Scientist: The target is the CipC protein from Mucorineae, or possibly one domain of it. Where does the nanobody sit?

Colleague: On a mostly helical surface, with a nonpolar patch bordered by charged residues. All structures and outcomes here are computed, so the verdicts reflect predictions and not measured affinities.

Scientist: The target sequence is MGLFDKFSEQHGEVQNTAHEHKGHLSHELIAGAASFEAIKAYNKHCEENGKPVDHGTAKALLAGFAGMALDKLIETKGLDFIDKQKAKRHAEDEVKQYYEEEH

The starting nanobody is QVQLVESGGGLVQAGGSLRLSCVVSGSDFDLNLAGWYRQAPGKQRELVAAIDPDGDTSYVDSVKGRFTISKDNAKKTVYLQMNSLKPEDTADYFCNLIELADAPNSVWGQGTQVTVSS

Modelled complex:
């Protein structure tokens, strides 16, 4: 099972967790959910605007999507209880790892 | 309708500095991923720097330590401070704003030219 499949499962777990149980979600699980959304958004952006040729450029852009996806996830799912900075760094690292494994 | 207008480009000697500005209208500026891209003749447009809604920044390795992206939410403006400029930084510089709704929505400016002479 690849990293994207792992992130997809983590995303599903966050989406399916009842509000009363969301306090038990770890920052790692939430970061994986954000990584899934970030990679989807990145791929859609590249389909419409071209894929970066430079790997450093691509990783920087993907990290930007990870940060934005995490912020959106926290806001929309009411996850203010998590350590946002730790989750964000984790998501950024995960999407960069995904990029490196795919290239 | 969202519009982006870049300014601040020009001709500068190597080692010099420039500050680019990008004024955004027609959007909730502080909720978007903003970025600066550049395109040299005959090359694809590439990301230079990005800044997210929290103010966290990302840079391509070739500009780290030399370029700084920032924003002013009150003025709805994104900046790129470019220091220690090199001839290889010569390009048309474009501002970009991305909204993440159901799918990403990109808006681009028309560009401002930066020329770095040896």
């Amino acid at each position: 099972m690849g990293l994207f499949d792992k992130f997809s499962e983590q995303h599903g777990e966050v989406q399916n967790t009842a509000h009363e149980h969301k306090g038990h979600l770890s920052h790692e699980l939430i970061a994986g959910a954000a990584s899934f959304e970030a990679i989807k958004a990145y791929n859609k952006h590249c389909e419409e605007n071209g894929k970066p040729v430079d790997h450093g450029t691509a990783k920087a852009l993907l990290a930007g999507f990870a940060g934005m996806a995490l912020d959106k996830l926290i806001e929309t799912k009411g996850l203010d209880f998590i350590d946002k900075q730790k989750a964000k760094r984790h998501a950024e690292d995960e999407v960069k790892q995904y990029y490196e494994e795919e290239h | 309708q969202v519009q982006l207008v870049e300014s601040g480009g020009g001709l500068v000697q190597a080692g010099g500095s420039l500050r680019l500005s990008c004024v955004v209208s027609g959007s909730d500026f502080d909720l978007n991923l903003a970025g600066w891209y550049r395109q040299a003749p005959g090359k694809q447009r590439e990301l230079v720097a990005a800044i997210d809604p929290d103010g966290d920044t990302s840079y391509v390795d070739s500009v780290k330590g030399r370029f700084t992206i920032s924003k002013d939410n009150a003025k709805k403006t994104v900046y790129l401070q470019m220091n220690s400029l090199k001839p290889e930084d010569t390009a048309d510089y474009f501002c970009n704003l991305i909204e993440l709704a159901d799918a990403p929505n990109s808006v681009w400016g028309q560009g401002t030219q930066v020329t770095v002479s040896s």

Numbering is sequential along each chain, without an antibody scheme. Changed residues are always the binder's, and the residues they touch are the target's. What about glutamate in place of Asp52 and valine in place of Leu100?

Colleague: Asp52, in CDR2, forms a salt bridge with Lys88 but lies near the like-charged Asp71. Leu100, in CDR3, rests on Met68, Ala69 and Lys72. The predicted effect is strongly negative, with no reliable pose. Valine may be too short to cover that patch.

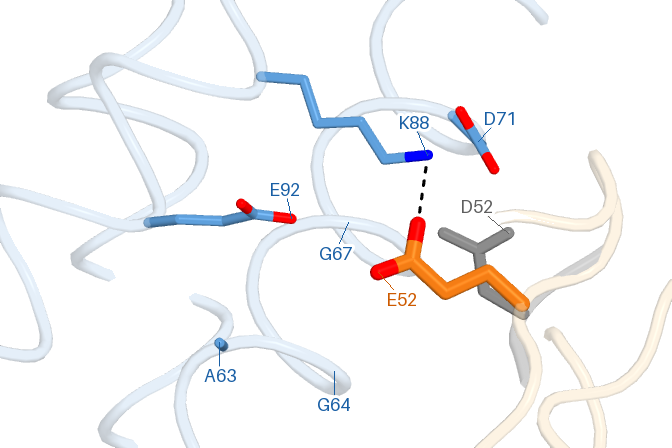
Glutamate in place of Asp52 near target Asp71 and Lys88, with old side chains gray, new ones orange and target residues blue. In every panel, a dashed line is a polar contact in that particular model; the text goes by what most predictions agree on, which may be fewer bonds.

Scientist: And phenylalanine in place of Pro53, tyrosine in place of Asp54 and glutamate in place of Ser58?

Colleague: Pro53 grazes Asp71, Ser58 grazes Ala60, and Asp54 pairs with Lys84 and Lys88. This is computed to be very unfavorable, and the pose is uncertain. Losing those salt bridges could contribute.

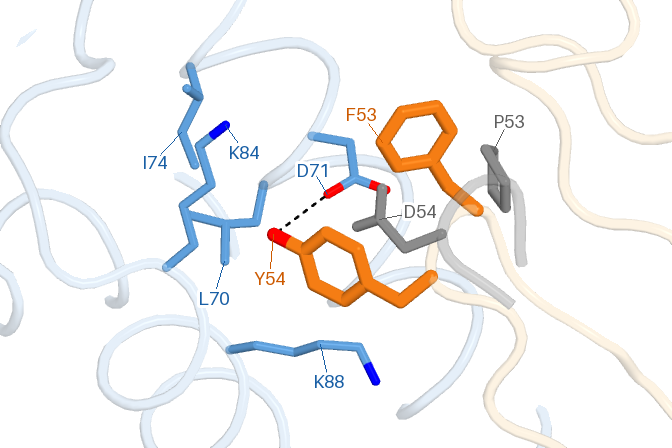
Phenylalanine at 53 and tyrosine at 54, near target Asp71, Lys84 and Lys88.

Scientist: How about asparagine in place of Asp52 and tyrosine in place of Leu100?

Colleague: These replace the same Lys88 partner and Met68 cover as before. The predicted effect is neutral, so the start remains the running best. Asn52 only brushes Glu92, while Tyr100 keeps leucine's contacts and adds Ala41. A ring evidently fits there.

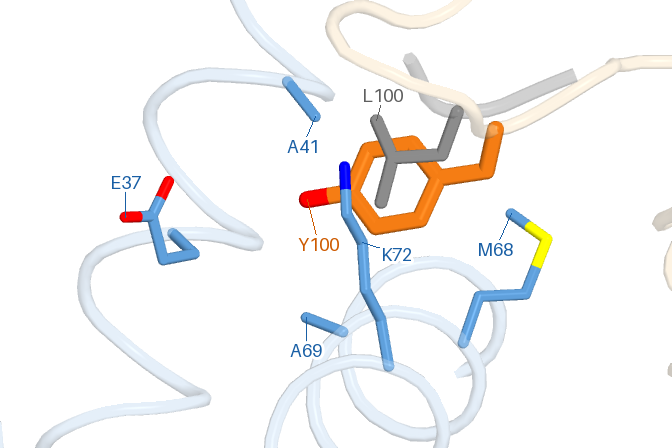
Tyrosine at 100, near target Ala41, Met68, Ala69 and Lys72.

Scientist: Tryptophan in place of Asp56, with arginine in place of Tyr59?

Colleague: Asp56 lies against Lys88 in a salt bridge, and Tyr59 has no lasting contact. The pair is computed to be unfavorable, leaving no dependable pose. Removing an acid and adding a base may suit Lys88 poorly.

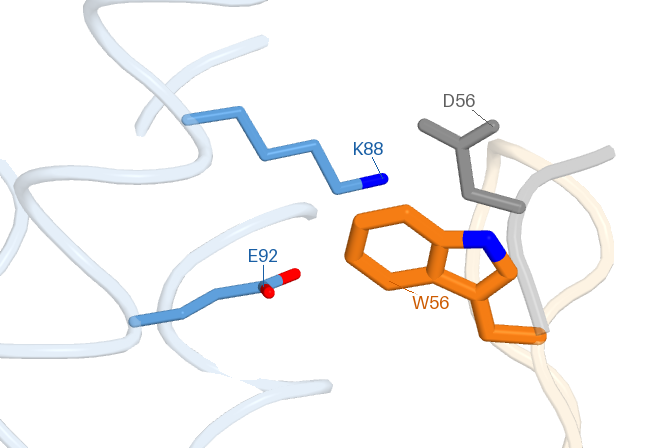
Tryptophan at 56, near target Lys88 and Glu92.

Scientist: What of lysine in place of Leu31, serine in place of Asp52 and phenylalanine in place of Leu100?

Colleague: Leu31, in CDR1, holds no steady contact. Asp52 still pairs with Lys88, and Leu100 covers Met68, Ala69 and Lys72. The predicted effect is positive, making this the running best. Phe100 adds Ala41 and Phe65, Lys31 skims Met68 and Glu75, and Ser52 makes no stable contact. Broader nonpolar packing and less repulsion from Asp71 may both help.

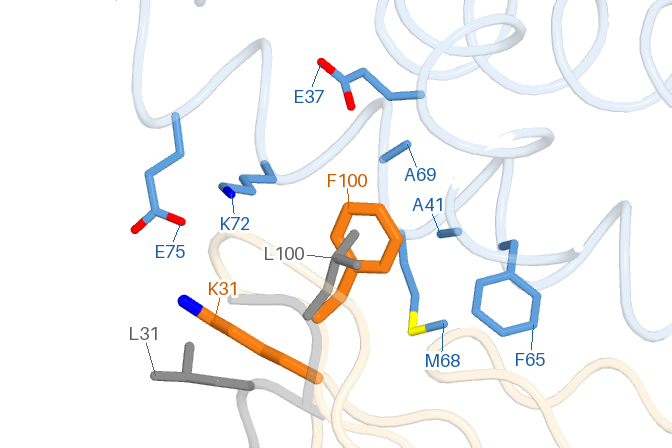
Phenylalanine at 100 and lysine at 31, near target Phe65, Met68 and Glu75.

Scientist: From there, glutamine in place of Asp54 and isoleucine in place of Pro104?

Colleague: Asp54 pairs with Lys88, and Pro104 lies on Ala41, Lys44 and Phe65. Here the predicted effect is negative. Gln54 only grazes Asp71 and Lys88, and Ile104 keeps just Ala41. The lost contacts probably outweigh new hydrogen bonds elsewhere.

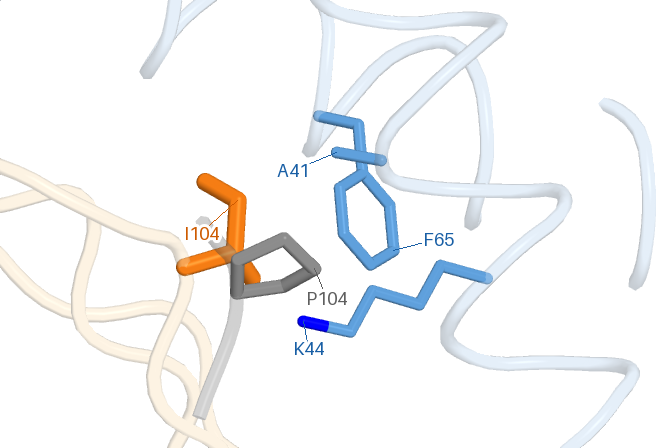
Isoleucine at 104, near target Ala41, Lys44 and Phe65.

Scientist: Tryptophan in place of Pro53, valine in place of Ala101 and arginine in place of Pro104?

Colleague: Pro53 now rests on Met68, Ala101's backbone bonds to Lys72, and Pro104 sits against Lys44. The combination is computed to be highly unfavorable, without a trustworthy pose. Crowding, or arginine's charge beside Lys44, might be responsible.

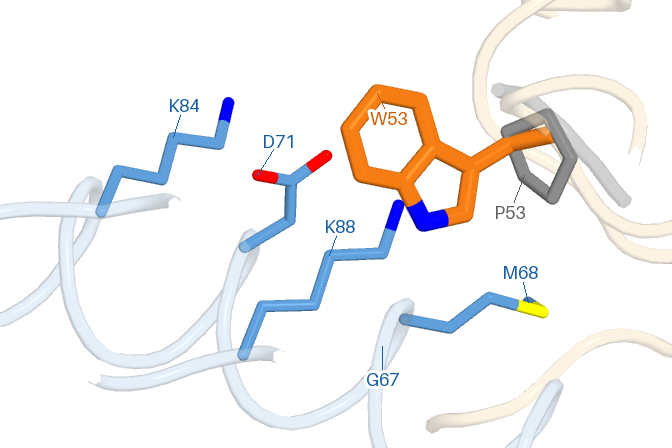
Tryptophan at 53, near target Gly67, Met68 and Asp71.

Scientist: And proline in place of Glu99, with leucine in place of Ala103?

Colleague: Glu99 has no regular partner, while Ala103 touches Lys44. This is computed to be favorable and becomes the running best. Leu103 covers Phe65 and Met68, and Pro99 brushes Met68. Phe100 shifts toward Asp71 and Glu75, and its backbone bonds to Lys72. Leucine seems to take over the nonpolar patch, while proline may stiffen the loop.

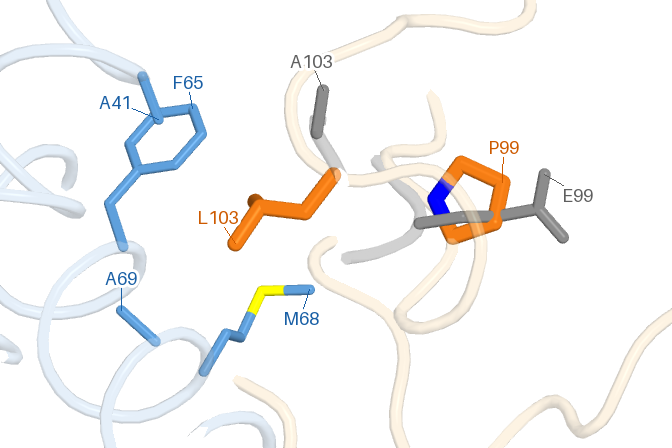
Leucine at 103 and proline at 99, near target Phe65 and Met68, with the old binder laid onto the new pose.

Scientist: What about tryptophan in place of Asn32 and valine in place of Pro104?

Colleague: Asn32 just reaches Met68, and Pro104 contacts Ala41, Lys44 and Phe65. The predicted effect is negative. Trp32 gains nothing, and both Val104 and the binder's Leu103 lose Phe65, which suggests a less well seated CDR3.

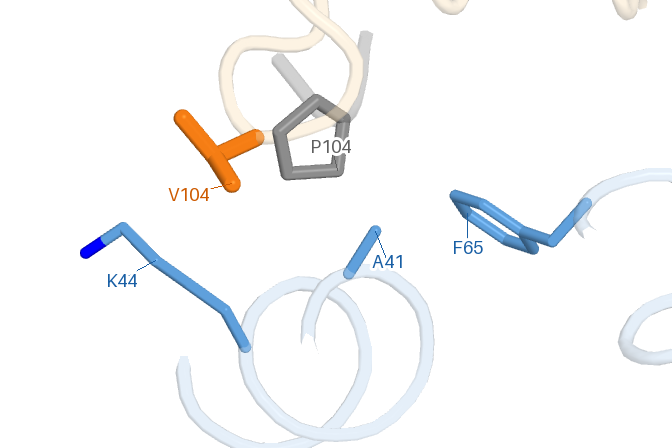
Valine at 104, near target Ala41, Lys44 and Phe65.

Scientist: Serine in place of Asp54, with glutamine in place of Asn105?

Colleague: Asp54 pairs with Lys88, and Asn105 hydrogen-bonds to Lys44. Together they are computed to be strongly unfavorable, and no clear pose emerges. Polar anchors on both sides of the site may be disturbed.

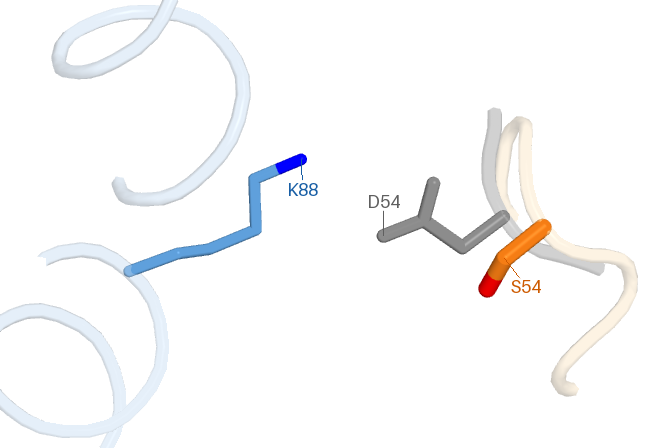
Serine at 54, near target Lys88, with the variant laid onto the earlier design's pose.

Scientist: How does tyrosine in place of both Lys31 and Asp54 fare?

Colleague: Lys31 lightly touches Met68 and Glu75, and Asp54 has its Lys88 salt bridge. The predicted effect is negative. Both tyrosines hydrogen-bond to Asp71, and Tyr54 lies on Gly67 and Lys88. Those gains apparently cannot replace the charges.

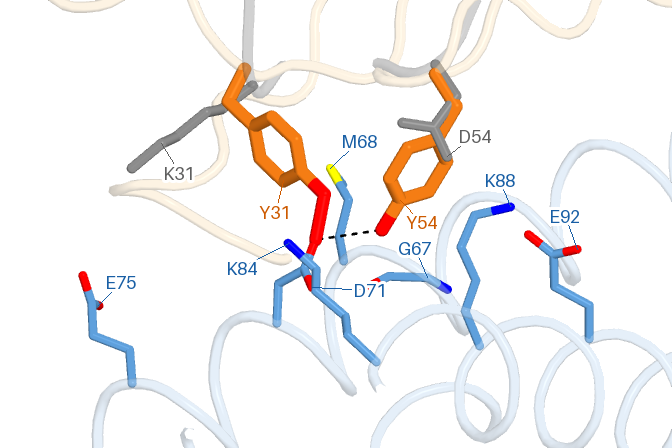
Tyrosines at 31 and 54, near target Asp71, Glu75 and Lys88.

Scientist: Methionine in place of Asn105 and isoleucine in place of Ser106?

Colleague: The old residues hydrogen-bond to Lys44 and His45, respectively. The design is computed to be very unfavorable. The pose shifts, and neither new side chain finds a lasting contact. This edge probably needs polar partners.

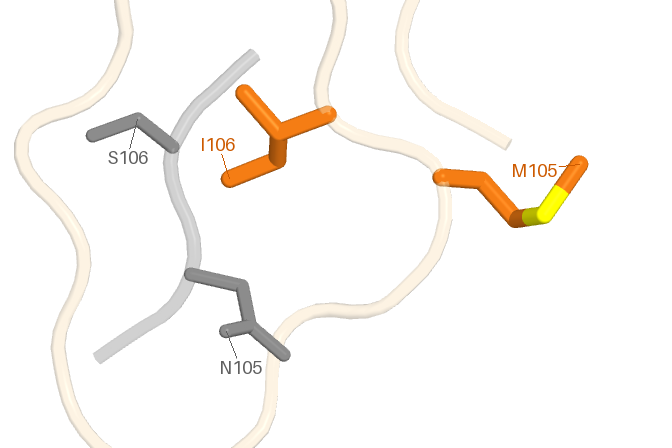
Methionine at 105 and isoleucine at 106, with the old binder laid onto the new pose and no target residue close enough to draw.

Scientist: Tryptophan in place of Leu33, methionine in place of Ile98 and glutamate in place of Asn105?

Colleague: Leu33 covers Leu61, Phe65 and Met68, Ile98 meets His45 and Phe65, and Asn105 bonds to Lys44. The predicted effect is sharply negative, with the pose unresolved. The center may be overfilled, though no single change can be blamed.

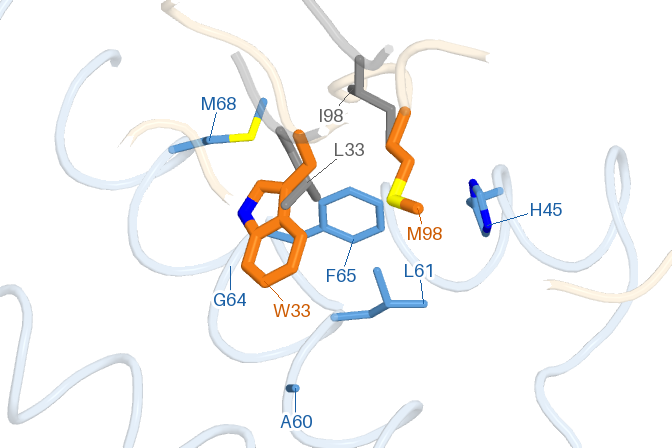
Tryptophan at 33 and methionine at 98, near target His45, Leu61, Phe65 and Met68.

Scientist: And valine in place of Asp54, with histidine in place of Ser58?

Colleague: Asp54 pairs with Lys88, while Ser58 skims Thr57 and Ala60. This is computed to be highly unfavorable, with no convincing pose. Valine cannot form the salt bridge, and histidine may lack room.

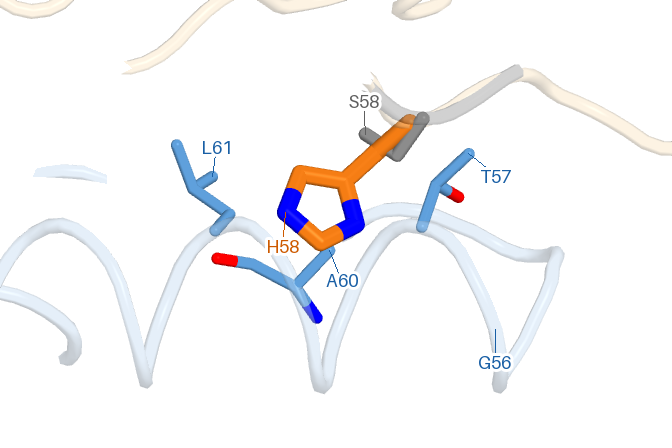
Histidine at 58, near target Thr57 and Ala60, with the variant laid onto the earlier design's pose.

Scientist: What about valine in place of Ile98 and glycine in place of Pro104?

Colleague: Ile98 lies on His45 and Phe65, and Pro104 on Ala41, Lys44 and Phe65. The predicted effect is positive, and both changes join the running best. Val98 keeps Phe65, and Gly104's backbone bonds to Lys44. The binder's Tyr59, Asp61 and Ala101 also gain backbone hydrogen bonds. Smaller side chains may let the backbone settle closer.

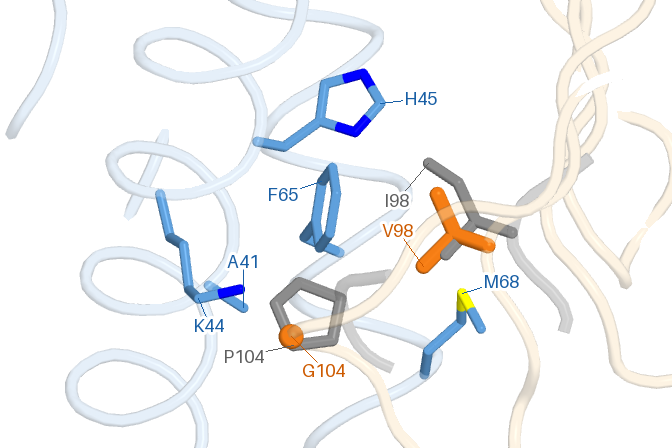
Glycine at 104 and valine at 98, near target Lys44, His45 and Phe65.

Scientist: Glycine in place of Leu33 and phenylalanine in place of Gly104?

Colleague: Leu33 spans Leu61, Phe65 and Met68, and Gly104 bonds to Lys44. The pair is computed to be strongly unfavorable. Phe104 keeps that bond and lies on Lys40, Ala41 and Lys44, but Gly33 scarcely reaches Met68. Lost central packing is the likelier cause.

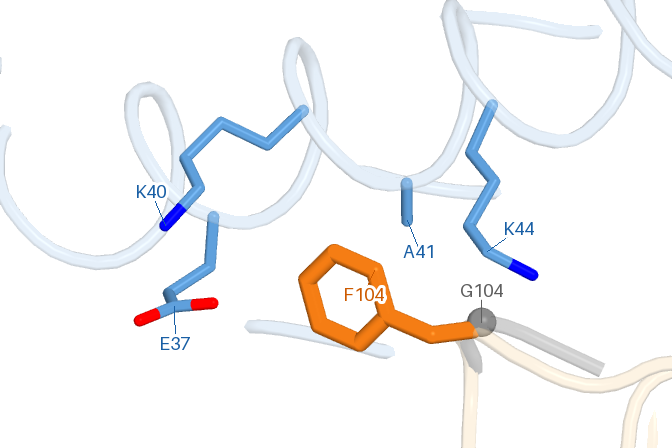
Phenylalanine at 104, near target Lys40, Ala41 and Lys44.

Scientist: Glutamate in place of Asp54, with lysine in place of Asn96?

Colleague: Asp54 pairs with Lys88, and Asn96 brushes His45 and Asn49. The predicted effect is very negative, and the pose is unreliable. The acid's charge is kept, so its extra length or the new lysine may be at fault.

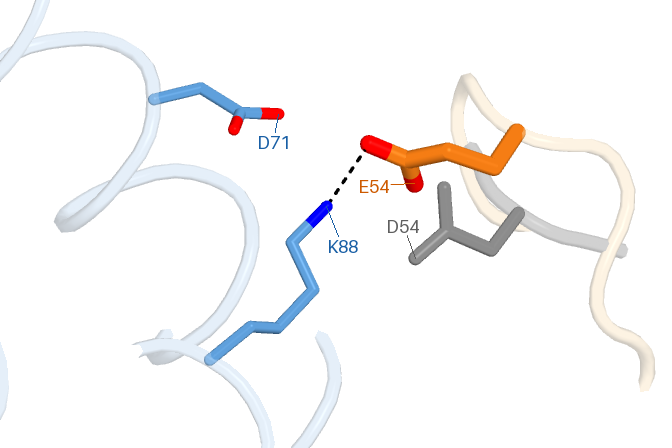
Glutamate at 54, near target Asp71 and Lys88.

Scientist: How about valine in place of Ala34 and alanine in place of Ser58?

Colleague: Ala34 has no steady contact, and Ser58 grazes Thr57 and Ala60. This is computed to be favorable, giving a new running best. Ala58 settles on Ala60, plausibly a better nonpolar match. Val34 still holds no contact, so any part it plays is unexplained.

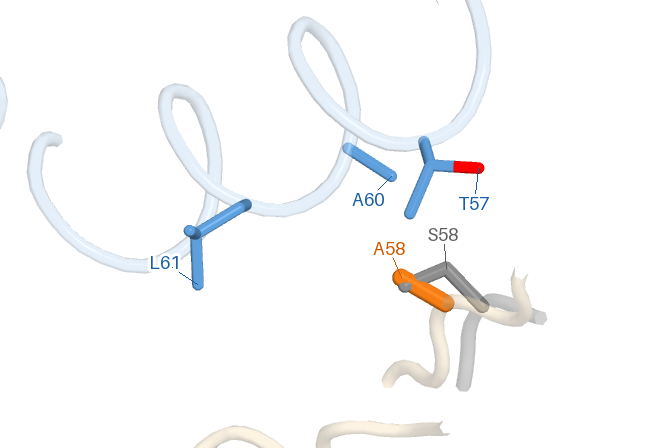
Alanine at 58, near target Thr57, Ala60 and Leu61.

Scientist: And tryptophan in place of both Leu33 and Asp54, with asparagine in place of Phe100?

Colleague: Leu33 covers Leu61, Gly64 and Met68, Asp54 pairs with Lys88, and Phe100 lies along Asp71, Lys72 and Glu75. The predicted effect is negative. Both tryptophans pack broadly, but Asn100 only bonds to Met68's backbone. The salt bridges to Lys88 and, from the binder's Lys31, to Glu75 disappear, which may outweigh the added packing.

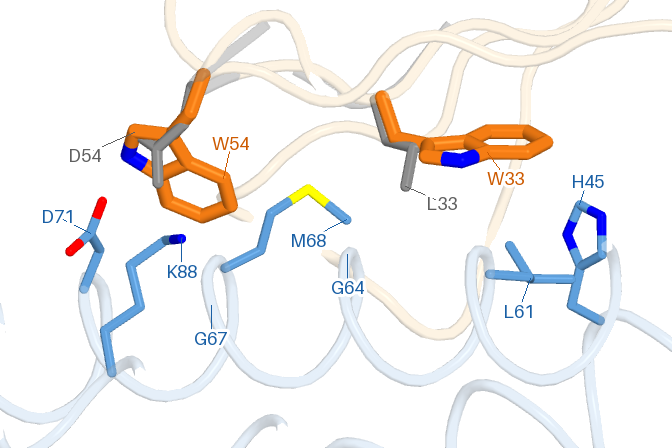
Tryptophans at 33 and 54, near target Leu61, Met68 and Lys88.

Scientist: Which design is best overall?

Colleague: The one that adds Val34 and Ala58, keeping Lys31, Ser52, Val98, Pro99, Phe100, Leu103 and Gly104. It is computed to be far more favorable than the start, with a confidently modelled interface.

Its sequence is QVQLVESGGGLVQAGGSLRLSCVVSGSDFDKNLVGWYRQAPGKQRELVAAISPDGDTAYVDSVKGRFTISKDNAKKTVYLQMNSLKPEDTADYFCNLVPFADLGNSVWGQGTQVTVSS

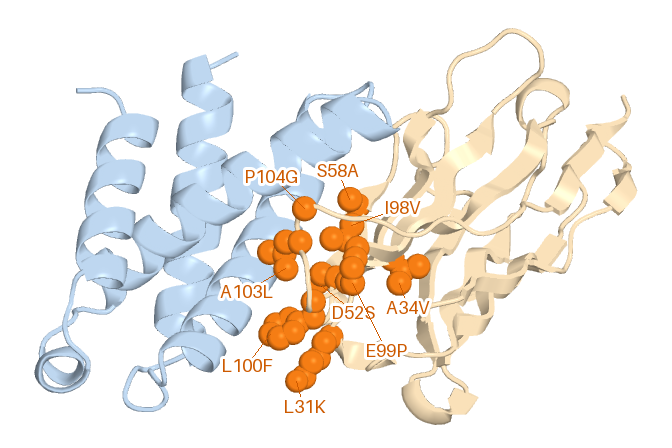
The final complex, with the target pale blue, the binder pale orange and side chains that differ from the start as orange spheres.

Scientist: So what does this target want from a binder?

Colleague: The predictions favor moderately sized nonpolar side chains over the target's Leu61, Phe65, Met68 and Ala69, supplied by the binder's Leu33, Pro53, Val98 and Leu103. They also favor phenylalanine at 100 along the target's Lys72, and small residues at 58 and 104, facing its Ala60 and Lys44.

Around the rim, they favor the binder's Lys31 opposite Glu75, its Asp54 opposite Lys88, and hydrogen-bonding residues at 105 and 106. Every design replacing the binder's Asp54 fares worse, as do those with tryptophan or glycine at 33, aromatics at 53, or larger residues at 58. Those are the changes to avoid, although each comes alongside others, so its own share is uncertain.